# Editing a minibinder against a bacterial zinc-finger protein

The surface covered by this binder combined an exposed β-strand edge, a neighboring loop and the side of a helix, with greasy side chains in the middle and charged ones around the rim. It belonged to a bacterial transcription factor zinc-finger domain-containing protein. A 78-residue minibinder met it with two helices and its own third strand.

Target sequence: MKCPVCKEPMIILELKEVEIDYCPSCEGIWLDAGELELLIEDEADRRKILSIFHKVSEYSEKKRKCPICNKKMDKVFVGDNKDILLDRCPDNDGLWFDHGELKKVIQLVSEENDVVKLLNDIFGKKITSNKNGENK

Starting binder: DEEEERIMRLLEAAIEFLARLMESERFKELVERAMDDGFDEDAENFFKFEVYRDGDDLIIEFRFGDFKIIIRARLDDD

The two are predicted to dock like this:
């Protein structure tokens, strides 16, 4: 599987039961359909977060291709703000998270499991910007 | 050799990710907790570190108690 941004091969990380495709070049993350649900174990959080995906009709000049089916992906928002913008396969193969975007999504979770805690720590330390600690 | 450079780059990326993981306070906390929980269980399988090939994949596996981290790097294509 190749990174939809830099076309480099990705490494597959299996953290407990959660499988993550990670691009070492751009630090982006691919989650297959269903993997995000494993990160969001609480059903109320899952329903809230997953129901707030909003398709953007045209937001970026560059559309990325799904690393599985090679179709152009949609841009979708997560949350009421425009601060989390993801790529989603039109055939629901999965979600692409640019550097730092997965952390933003999992910070919406009210209850953190071991995988979420680990991901927050790993990705938070390599990024100088933190939504809570910086007013950009 | 392009194939060798790709393999080396994948290995370096996996090692770099392992380094980030080993520096993580959350990872250290999970390892400590797993050691406490599995102290009297199966000592042979409590802590396991392996590097091996599975077909065209390079596998780096960490296992400690019920917690498992597997890094799988595909070697055969882009």
């Amino acid at each position: 599987m190749k990174c939809p941004v830099c076309k480099e091969p990705m490494i597959i990380l299996e953290l407990k039961e959660v499988e993550i495709d990670y691009c070492p070049s751009c630090e982006g993350i691919w989650l297959d359909a269903g993997e995000l649900e494993l990160l969001i174990e609480d059903e109320a959080d899952r329903r809230k977060i997953l129901s707030i995906f909003h398709k953007v009709s045209e937001y970026s000049e560059k559309k990325r291709k799904c690393p599985i089916c090679n179709k152009k992906m949609d841009k979708v928002f997560v949350g009421d703000n425009k601060d989390i913008l993801l790529d989603r396969c039109p055939d629901n193969d999965g979600l692409w998270f640019d550097h730092g975007e997965l952390k933003k999504v999992i910070q919406l979770v009210s209850e953190e499991n071991d995988v979420v805690k680990l991901l927050n720590d790993i990705f938070g330390k390599k990024i100088t910007s933190n939504k809570n600690g910086e007013n950009k | 050799d392009e194939e060798e450079e790709r393999i080396m780059r994948l290995l370096e990326a996996a090692i770099e990710f392992l380094a980030r993981l080993m520096e993580s306070e959350r990872f250290k906390e999970l390892v400590e907790r797993a050691m406490d929980d599995g102290f009297d269980e199966d000592a042979e399988n409590f802590f396991k570190f392996e590097v091996y090939r599975d077909g065209d994949d390079l596998i780096i596996e960490f296992r400690f108690g019920d917690f498992k981290i597997i890094i799988r790097a595909r070697l055969d294509d882009d």

All structures and binding effects described here were computed, and none was measured. Each step applied its edits to the running best, beginning with the starting binder.

## Step 1: I69K and R74L

In the I69K and R74L variant, the predicted bond with the target was far weaker than in the starting binder. Both edits lay in the binder's third strand, where Ile69 had rested against target Leu15 and Arg74 had only grazed target Met10. The variant could not be placed reliably, so its contacts were unknown. Forcing a charged lysine against a leucine was a plausible cost, though the edits were not tested separately. Both were dropped.

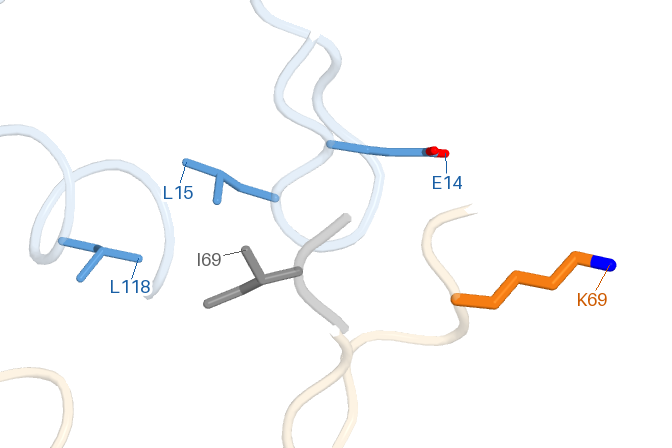
I69K laid onto the earlier design's pose, with the old side chain gray, the new one orange and target Glu14, Leu15 and Leu118 blue. Throughout, dashed lines are the polar contacts of just the one model drawn; only those that persist from model to model count as bonds in the text.

## Step 2: L10Q and D57W

L10Q and D57W rendered the binder far more potent at binding the target in the prediction. In the binder's first helix, Leu10 had merely brushed target Pro9 and Ile11, whereas Gln10 packed against Pro9 and hydrogen-bonded to its backbone. In the second strand, Asp57 had made no lasting contact, whereas Trp57 lay against target Ile12. Binder Ala13 and Phe17 also settled onto target Ile11.

Either edit could have helped, one by offering an amide to an exposed backbone and the other by covering a hydrophobic side chain with a broad ring. This variant became the running best.

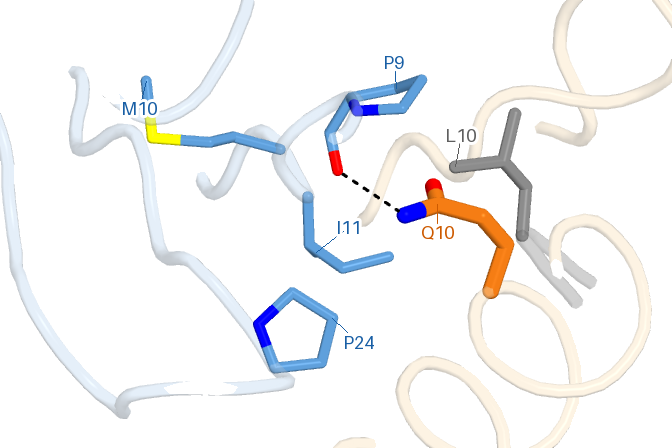
L10Q beside target Pro9, Met10, Ile11 and Pro24.

## Step 3: F67Y and I70L

When F67Y and I70L were introduced, modelled binding weakened. In the binder's third strand, Phe67 had packed against target Lys16 and Asp114. Tyrosine stayed on Lys16 and hydrogen-bonded to Asp114, while Leu70 reproduced isoleucine's backbone bond and packing with target Glu14. Binder Gln10 lost its packing on target Pro9.

The new hydrogen bond may not have repaid the cost of stripping water from an aspartate, and leucine generally suits strands less well than isoleucine. Neither edit was kept.

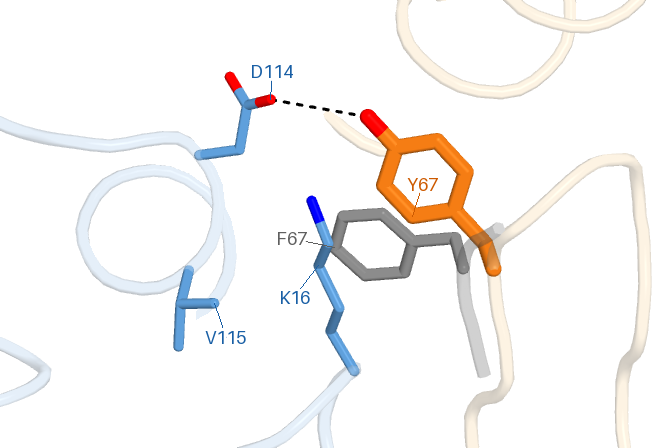
F67Y with target Lys16, Asp114 and Val115.

## Step 4: Q10L and R26T

Once the binder took on Q10L and R26T, its predicted engagement with the target was impaired. Leu10 gave up the hydrogen bond to target Pro9, and binder Ala13 and Phe17 came off target Ile11. In the second helix, Thr26 retained arginine's packing on target Lys117 and Leu118 and its backbone bond to Asp121, while trading packing on that aspartate for a hydrogen bond. The losses pointed toward position 10 without proving it responsible. The running best stood.

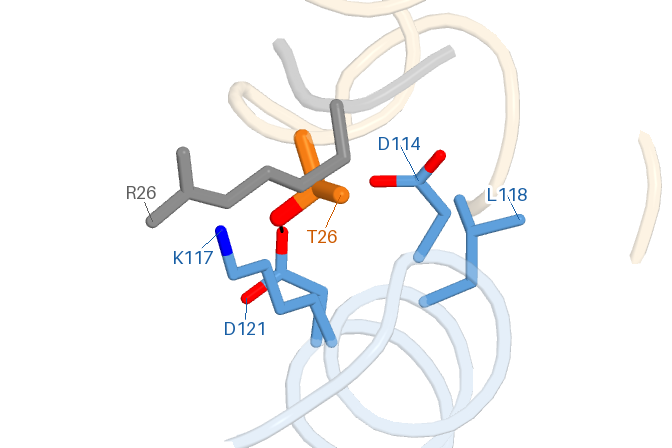
R26T facing target Asp114, Lys117, Leu118 and Asp121.

## Step 5: Q10W and A13W

For the binder carrying Q10W and A13W, the computed association was strongly disfavored relative to the running best. Trp10 lay on target Ile11 and made no hydrogen bond to Pro9. Trp13 kept alanine's contacts with target Ile11 and Pro24 and reached Tyr22, but binder Phe17 lost both Ile11 and Tyr22. The large rings probably crowded a helix face that already fitted closely, and they were discarded.

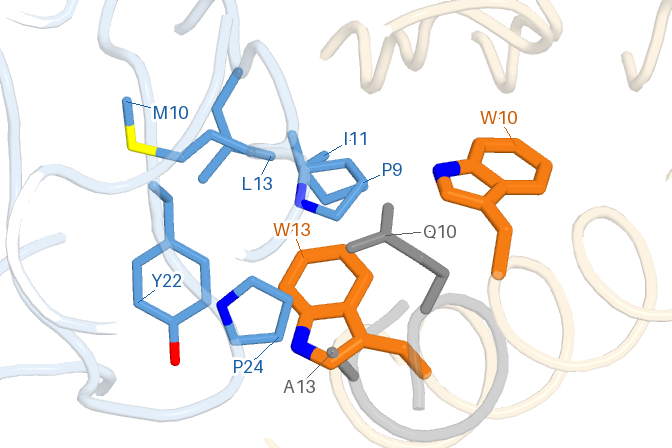
A13W and Q10W among target Pro9, Ile11, Tyr22 and Pro24.

## Step 6: R26L and R33E

In the R26L and R33E variant, the modelled bond with the target was far weaker than in the running best. Leu26 touched target Asp114 and Leu118 but lost arginine's contacts with Lys117 and Asp121. Glu33 forfeited the salt bridge to target Asp114, and binder Ser24 lost its hydrogen bond to Asp121. Making the binder's second helix more negative likely suited these target aspartates poorly. The edits were not carried forward.

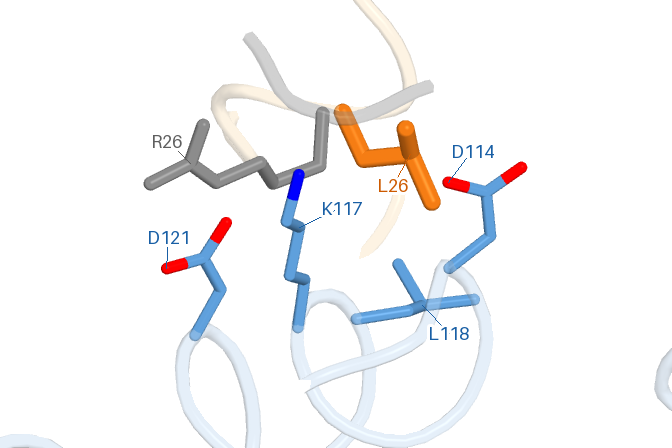
R26L alongside target Asp114, Lys117, Leu118 and Asp121.

## Step 7: F17L and R26T

F17L and R26T made the binder more potent at binding the target, by prediction. Binder Phe17 had occupied a hydrophobic patch formed by target Ile11, Leu13, Tyr22, Ile122 and Phe123. The smaller leucine retained Ile11, Tyr22 and Phe123. Thr26 again kept arginine's packing on target Lys117 and Leu118 and added a hydrogen bond to Asp121.

Leucine may have fitted more comfortably despite touching less, or threonine may have supplied a benefit that Q10L had masked in step 4. Both edits joined the running best.

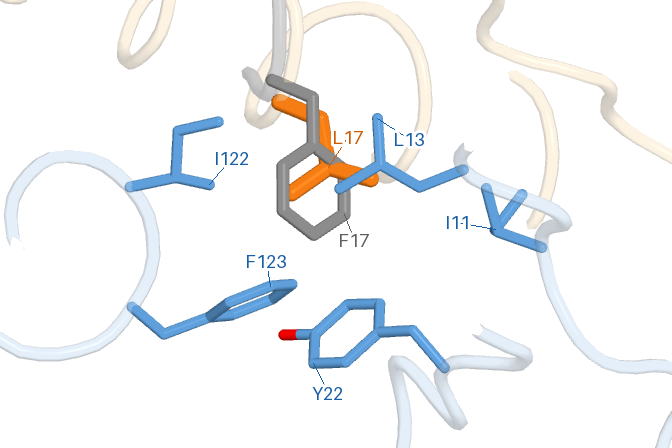
F17L surrounded by target Ile11, Leu13, Tyr22, Ile122 and Phe123.

## Step 8: Q10L and S24T

With Q10L and S24T introduced, predicted binding weakened. Leu10 could not reproduce glutamine's hydrogen bond to target Pro9. In the loop between the binder's helices, Thr24 still touched target Asp121 but lacked serine's hydrogen bond, perhaps because its extra methyl group turned the hydroxyl away. New contacts elsewhere, including a hydrogen bond from binder Arg20 to target Tyr22, evidently did not compensate. Both edits were dropped.

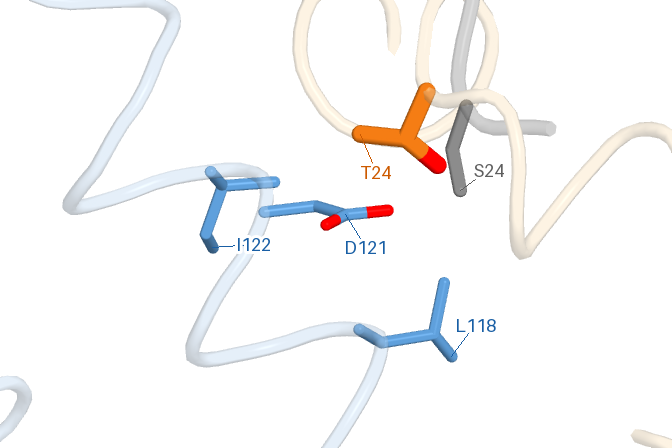
S24T near target Leu118, Asp121 and Ile122.

## Step 9: Q10L and D77N

When the binder took on Q10L and D77N, its modelled engagement suffered. Leu10 exchanged the hydrogen bond to target Pro9 for packing on Ile11, while binder Ala13 lost Ile11 and binder Arg74 lost Pro9. Near the binder's end, Asp77 had no stable partner, and Asn77 only skimmed target Lys2. That made the missing glutamine the likelier cause. The running best was unchanged.

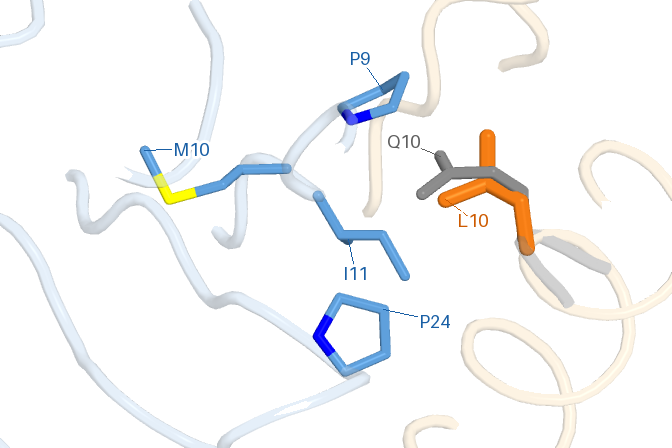
Q10L with target Pro9, Met10, Ile11 and Pro24.

## Step 10: R6M and K68P

For the binder carrying R6M and K68P, the predicted association was on par with the running best. Met6, in the first helix, leaned on target Pro9 as arginine had. Pro68 lost lysine's salt bridge to target Glu14 but packed against Lys16 and kept the backbone bond to it. Proline has no backbone NH to donate, so this strand position presumably bonded through its carbonyl. With no gain, the edits were left behind.

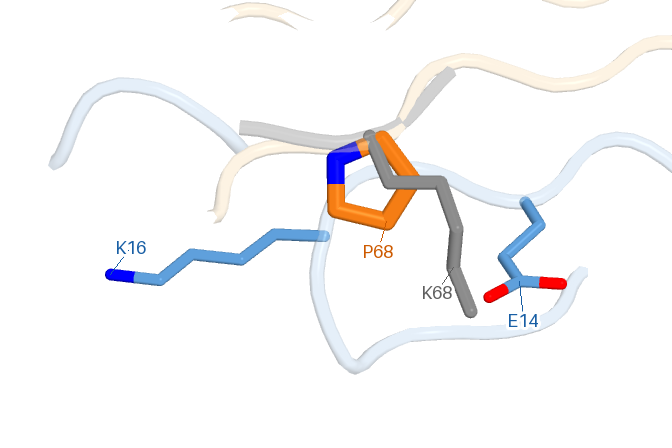
K68P beside target Glu14 and Lys16.

## Step 11: N45R and K68P

In the N45R and K68P variant, the computed bond was about as strong as in the running best. Binder loop position 45 made no lasting target contact as either asparagine or arginine. Pro68 again swapped the salt bridge with target Glu14 for packing on Lys16, suggesting that the bridge was worth little or was readily replaced. Neither edit was adopted.

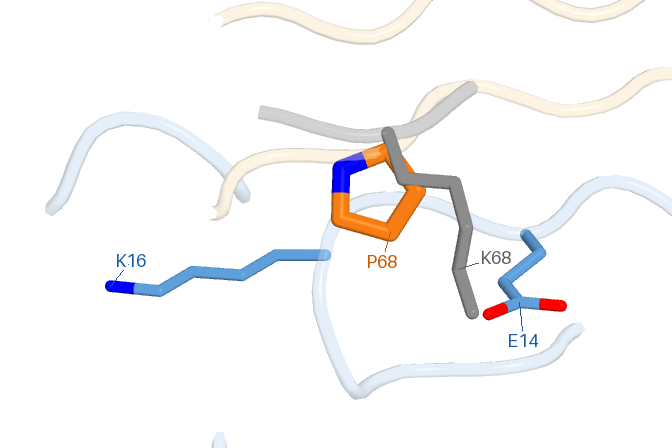
K68P with target Glu14 and Lys16 nearby.

## Step 12: Q10W and R72D

Q10W and R72D left the binder far less potent in its predicted binding. Trp10 packed on target Pro9 without glutamine's hydrogen bond, and binder Ala13 and Arg74 lost their packing on target Ile11 and Pro9, respectively. In the third strand, Asp72 preserved arginine's backbone bond and packing with target Ile12. Aspartate is a poor strand former, however, and may have added a cost that the contacts did not show. The pair was discarded.

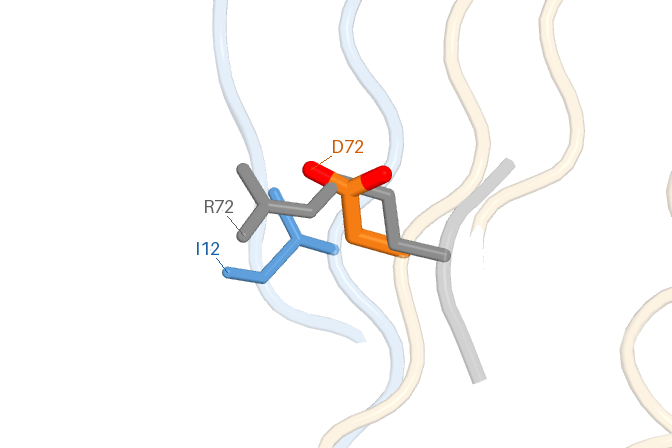
R72D next to target Ile12.

## Step 13: Q10Y and R20V

Introducing Q10Y and R20V weakened modelled binding. Tyr10 spread across target Pro9, Met10 and Ile11, hydrogen-bonding to the backbone of Met10 in place of Pro9. Farther along the first helix, Val20 still touched target Ile122 but could not replace arginine's hydrogen bond to its backbone. Binder Arg9 also lost its salt bridge to target Glu8. The broader packing apparently did not offset these polar losses, and the running best stayed.

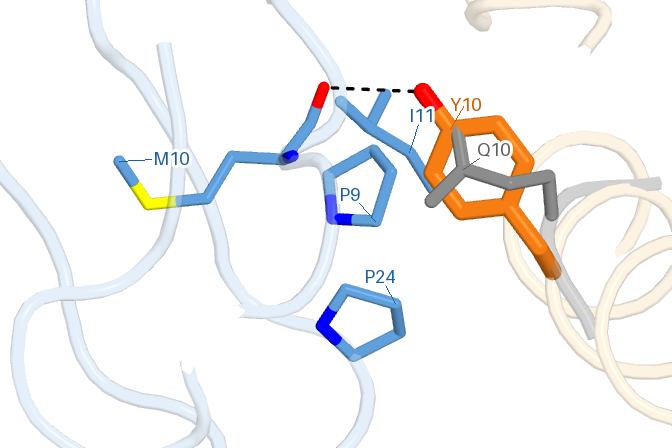
Q10Y against target Pro9, Met10, Ile11 and Pro24.

## Step 14: A13R and I69N

Once the binder took on A13R and I69N, its expected engagement was severely impaired. Arg13 kept alanine's packing on target Ile11 and Pro24 and formed a salt bridge with Glu8. Meanwhile, binder Arg9 lost its own bridge to Glu8, and binder Gln10 lost its bond to target Pro9. Asn69 remained against target Leu15, putting a polar amide where isoleucine had offered a greasy surface. Crowding in the helix and a mismatch in the strand may both have contributed. Neither edit survived.

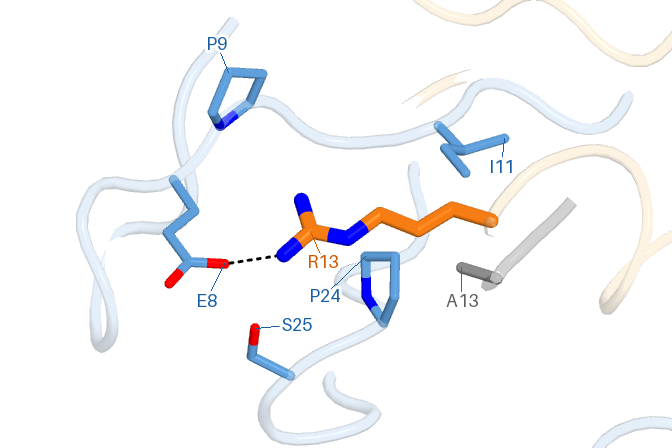
A13R amid target Glu8, Pro9, Ile11 and Pro24.

## Step 15: L30Y and R33Q

For the binder carrying L30Y and R33Q, the computed association roughly matched the running best. In the second helix, Leu30 had packed on target Asp114 and Leu118, while Tyr30 packed on Asp114 and hydrogen-bonded to it. Gln33 gave up arginine's salt bridge to that aspartate, and binder Thr26 lost its hydrogen bonds to target Asp121. Tyrosine may have compensated in part, but the contacts did not fully explain the tie. The edits were not kept.

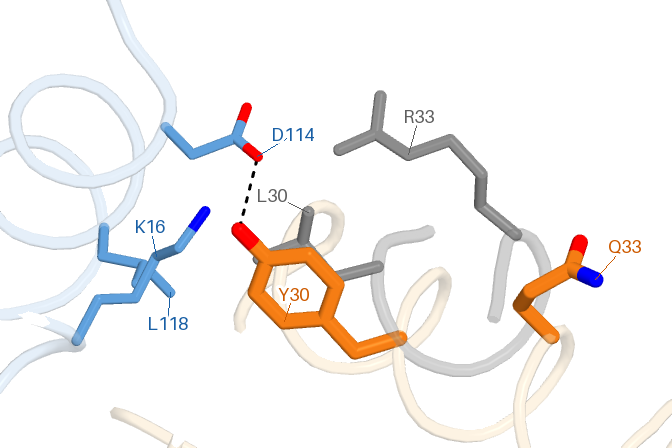
L30Y and R33Q with target Lys16, Asp114 and Leu118.

## Step 16: R9K and I70N

In the R9K and I70N variant, the predicted bond was about as strong as in the running best. Lys9 preserved arginine's salt bridge to target Glu8. Asn70 kept the backbone pairing with target Glu14 and replaced isoleucine's packing with a hydrogen bond, while binder Lys68 lost its bridge to Glu14. Asparagine was probably tolerable here because it faced a charged side chain. The running best remained in place.

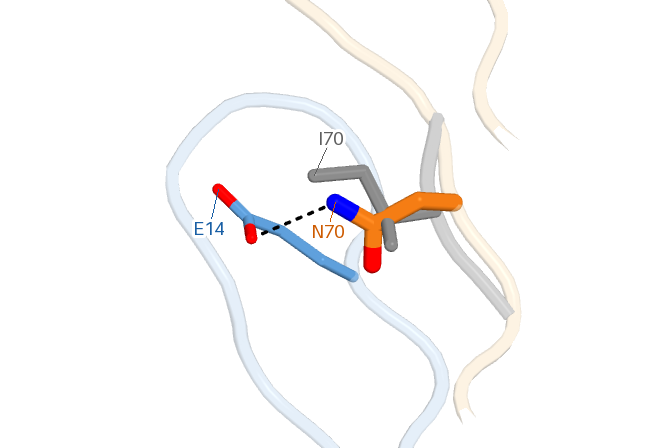
I70N opposite target Glu14.

## Step 17: Q10W and E25V

Q10W and E25V rendered the binder far less potent in modelled binding. Trp10 again replaced the hydrogen bond to target Pro9 with packing, and binder Ala13 came off target Ile11. Position 25, opening the binder's second helix, scarcely reached target Asp121 before or after. A new salt bridge from binder Asp77 to target Lys2 did not rescue the variant, which was dropped. Every pair containing Q10W had fared far worse, implicating the bulky ring.

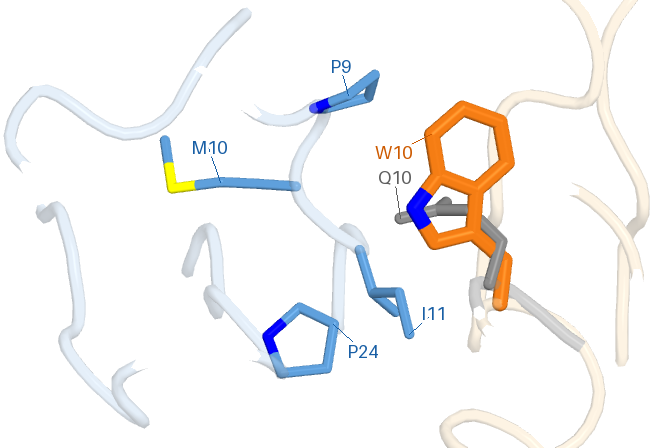
Q10W beside target Pro9, Met10, Ile11 and Pro24.

## Step 18: Q10L and D36R

When Q10L and D36R were introduced, predicted binding weakened. Leu10 touched target Pro9 without hydrogen-bonding to it, and binder Ala13 and Arg74 again lost packing on target Ile11 and Pro9. Position 36, in the binder's second helix, had no stable target contact in either form, so the loss of glutamine was the more plausible explanation. These edits were set aside.

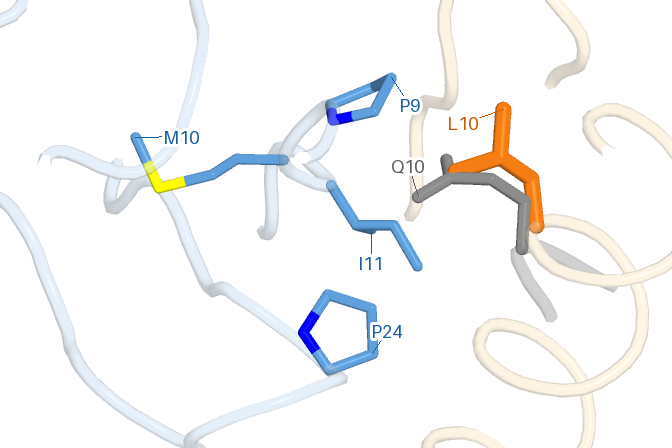
Q10L near target Pro9, Met10, Ile11 and Pro24.

## The final design: L10Q, F17L, R26T and D57W

The overall best was the design from step 7. It was predicted to bind far better than the starting binder, and its interface was modelled with confidence.

Final binder: DEEEERIMRQLEAAIELLARLMESETFKELVERAMDDGFDEDAENFFKFEVYRDGDWLIIEFRFGDFKIIIRARLDDD

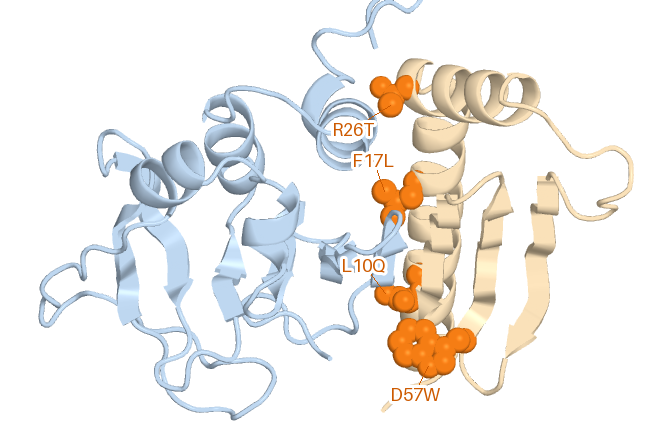
The whole final complex, with the target pale blue, the binder pale orange and the side chains that differ from the start as orange spheres.

## What this target wants from a binder

Along the first helix, the predictions favored glutamine at binder position 10, hydrogen-bonded to the backbone of target Pro9. Every variant that replaced it with leucine, tyrosine or tryptophan fared worse, although each carried a second edit. The favored helix also had a positive residue at 9 for target Glu8, a small alanine at 13, leucine at 17 against target Ile11, Tyr22 and Phe123, and arginine at 20 reaching the backbone of target Ile122.

At the strand edge, the favored design paired the backbones of binder positions 68, 70 and 72 with target Lys16, Glu14 and Ile12. Binder Ile69 and Trp57 supplied hydrophobic cover for target Leu15 and Ile12. Proline at 68 and asparagine at 70 were tolerated.

Against the target's helix, the predictions favored hydroxyl-bearing Ser24 and Thr26 on the binder for target Asp121. Target Asp114 was served about equally by binder Leu30 with Arg33 or by Tyr30 with Gln33.

The largest predicted losses came from pairs that put bulky residues at binder position 10 or 13, polar or charged ones at 69, aspartate at 72, or leucine at 26 with glutamate at 33. Those were the edits to avoid, bearing in mind that none was tested alone.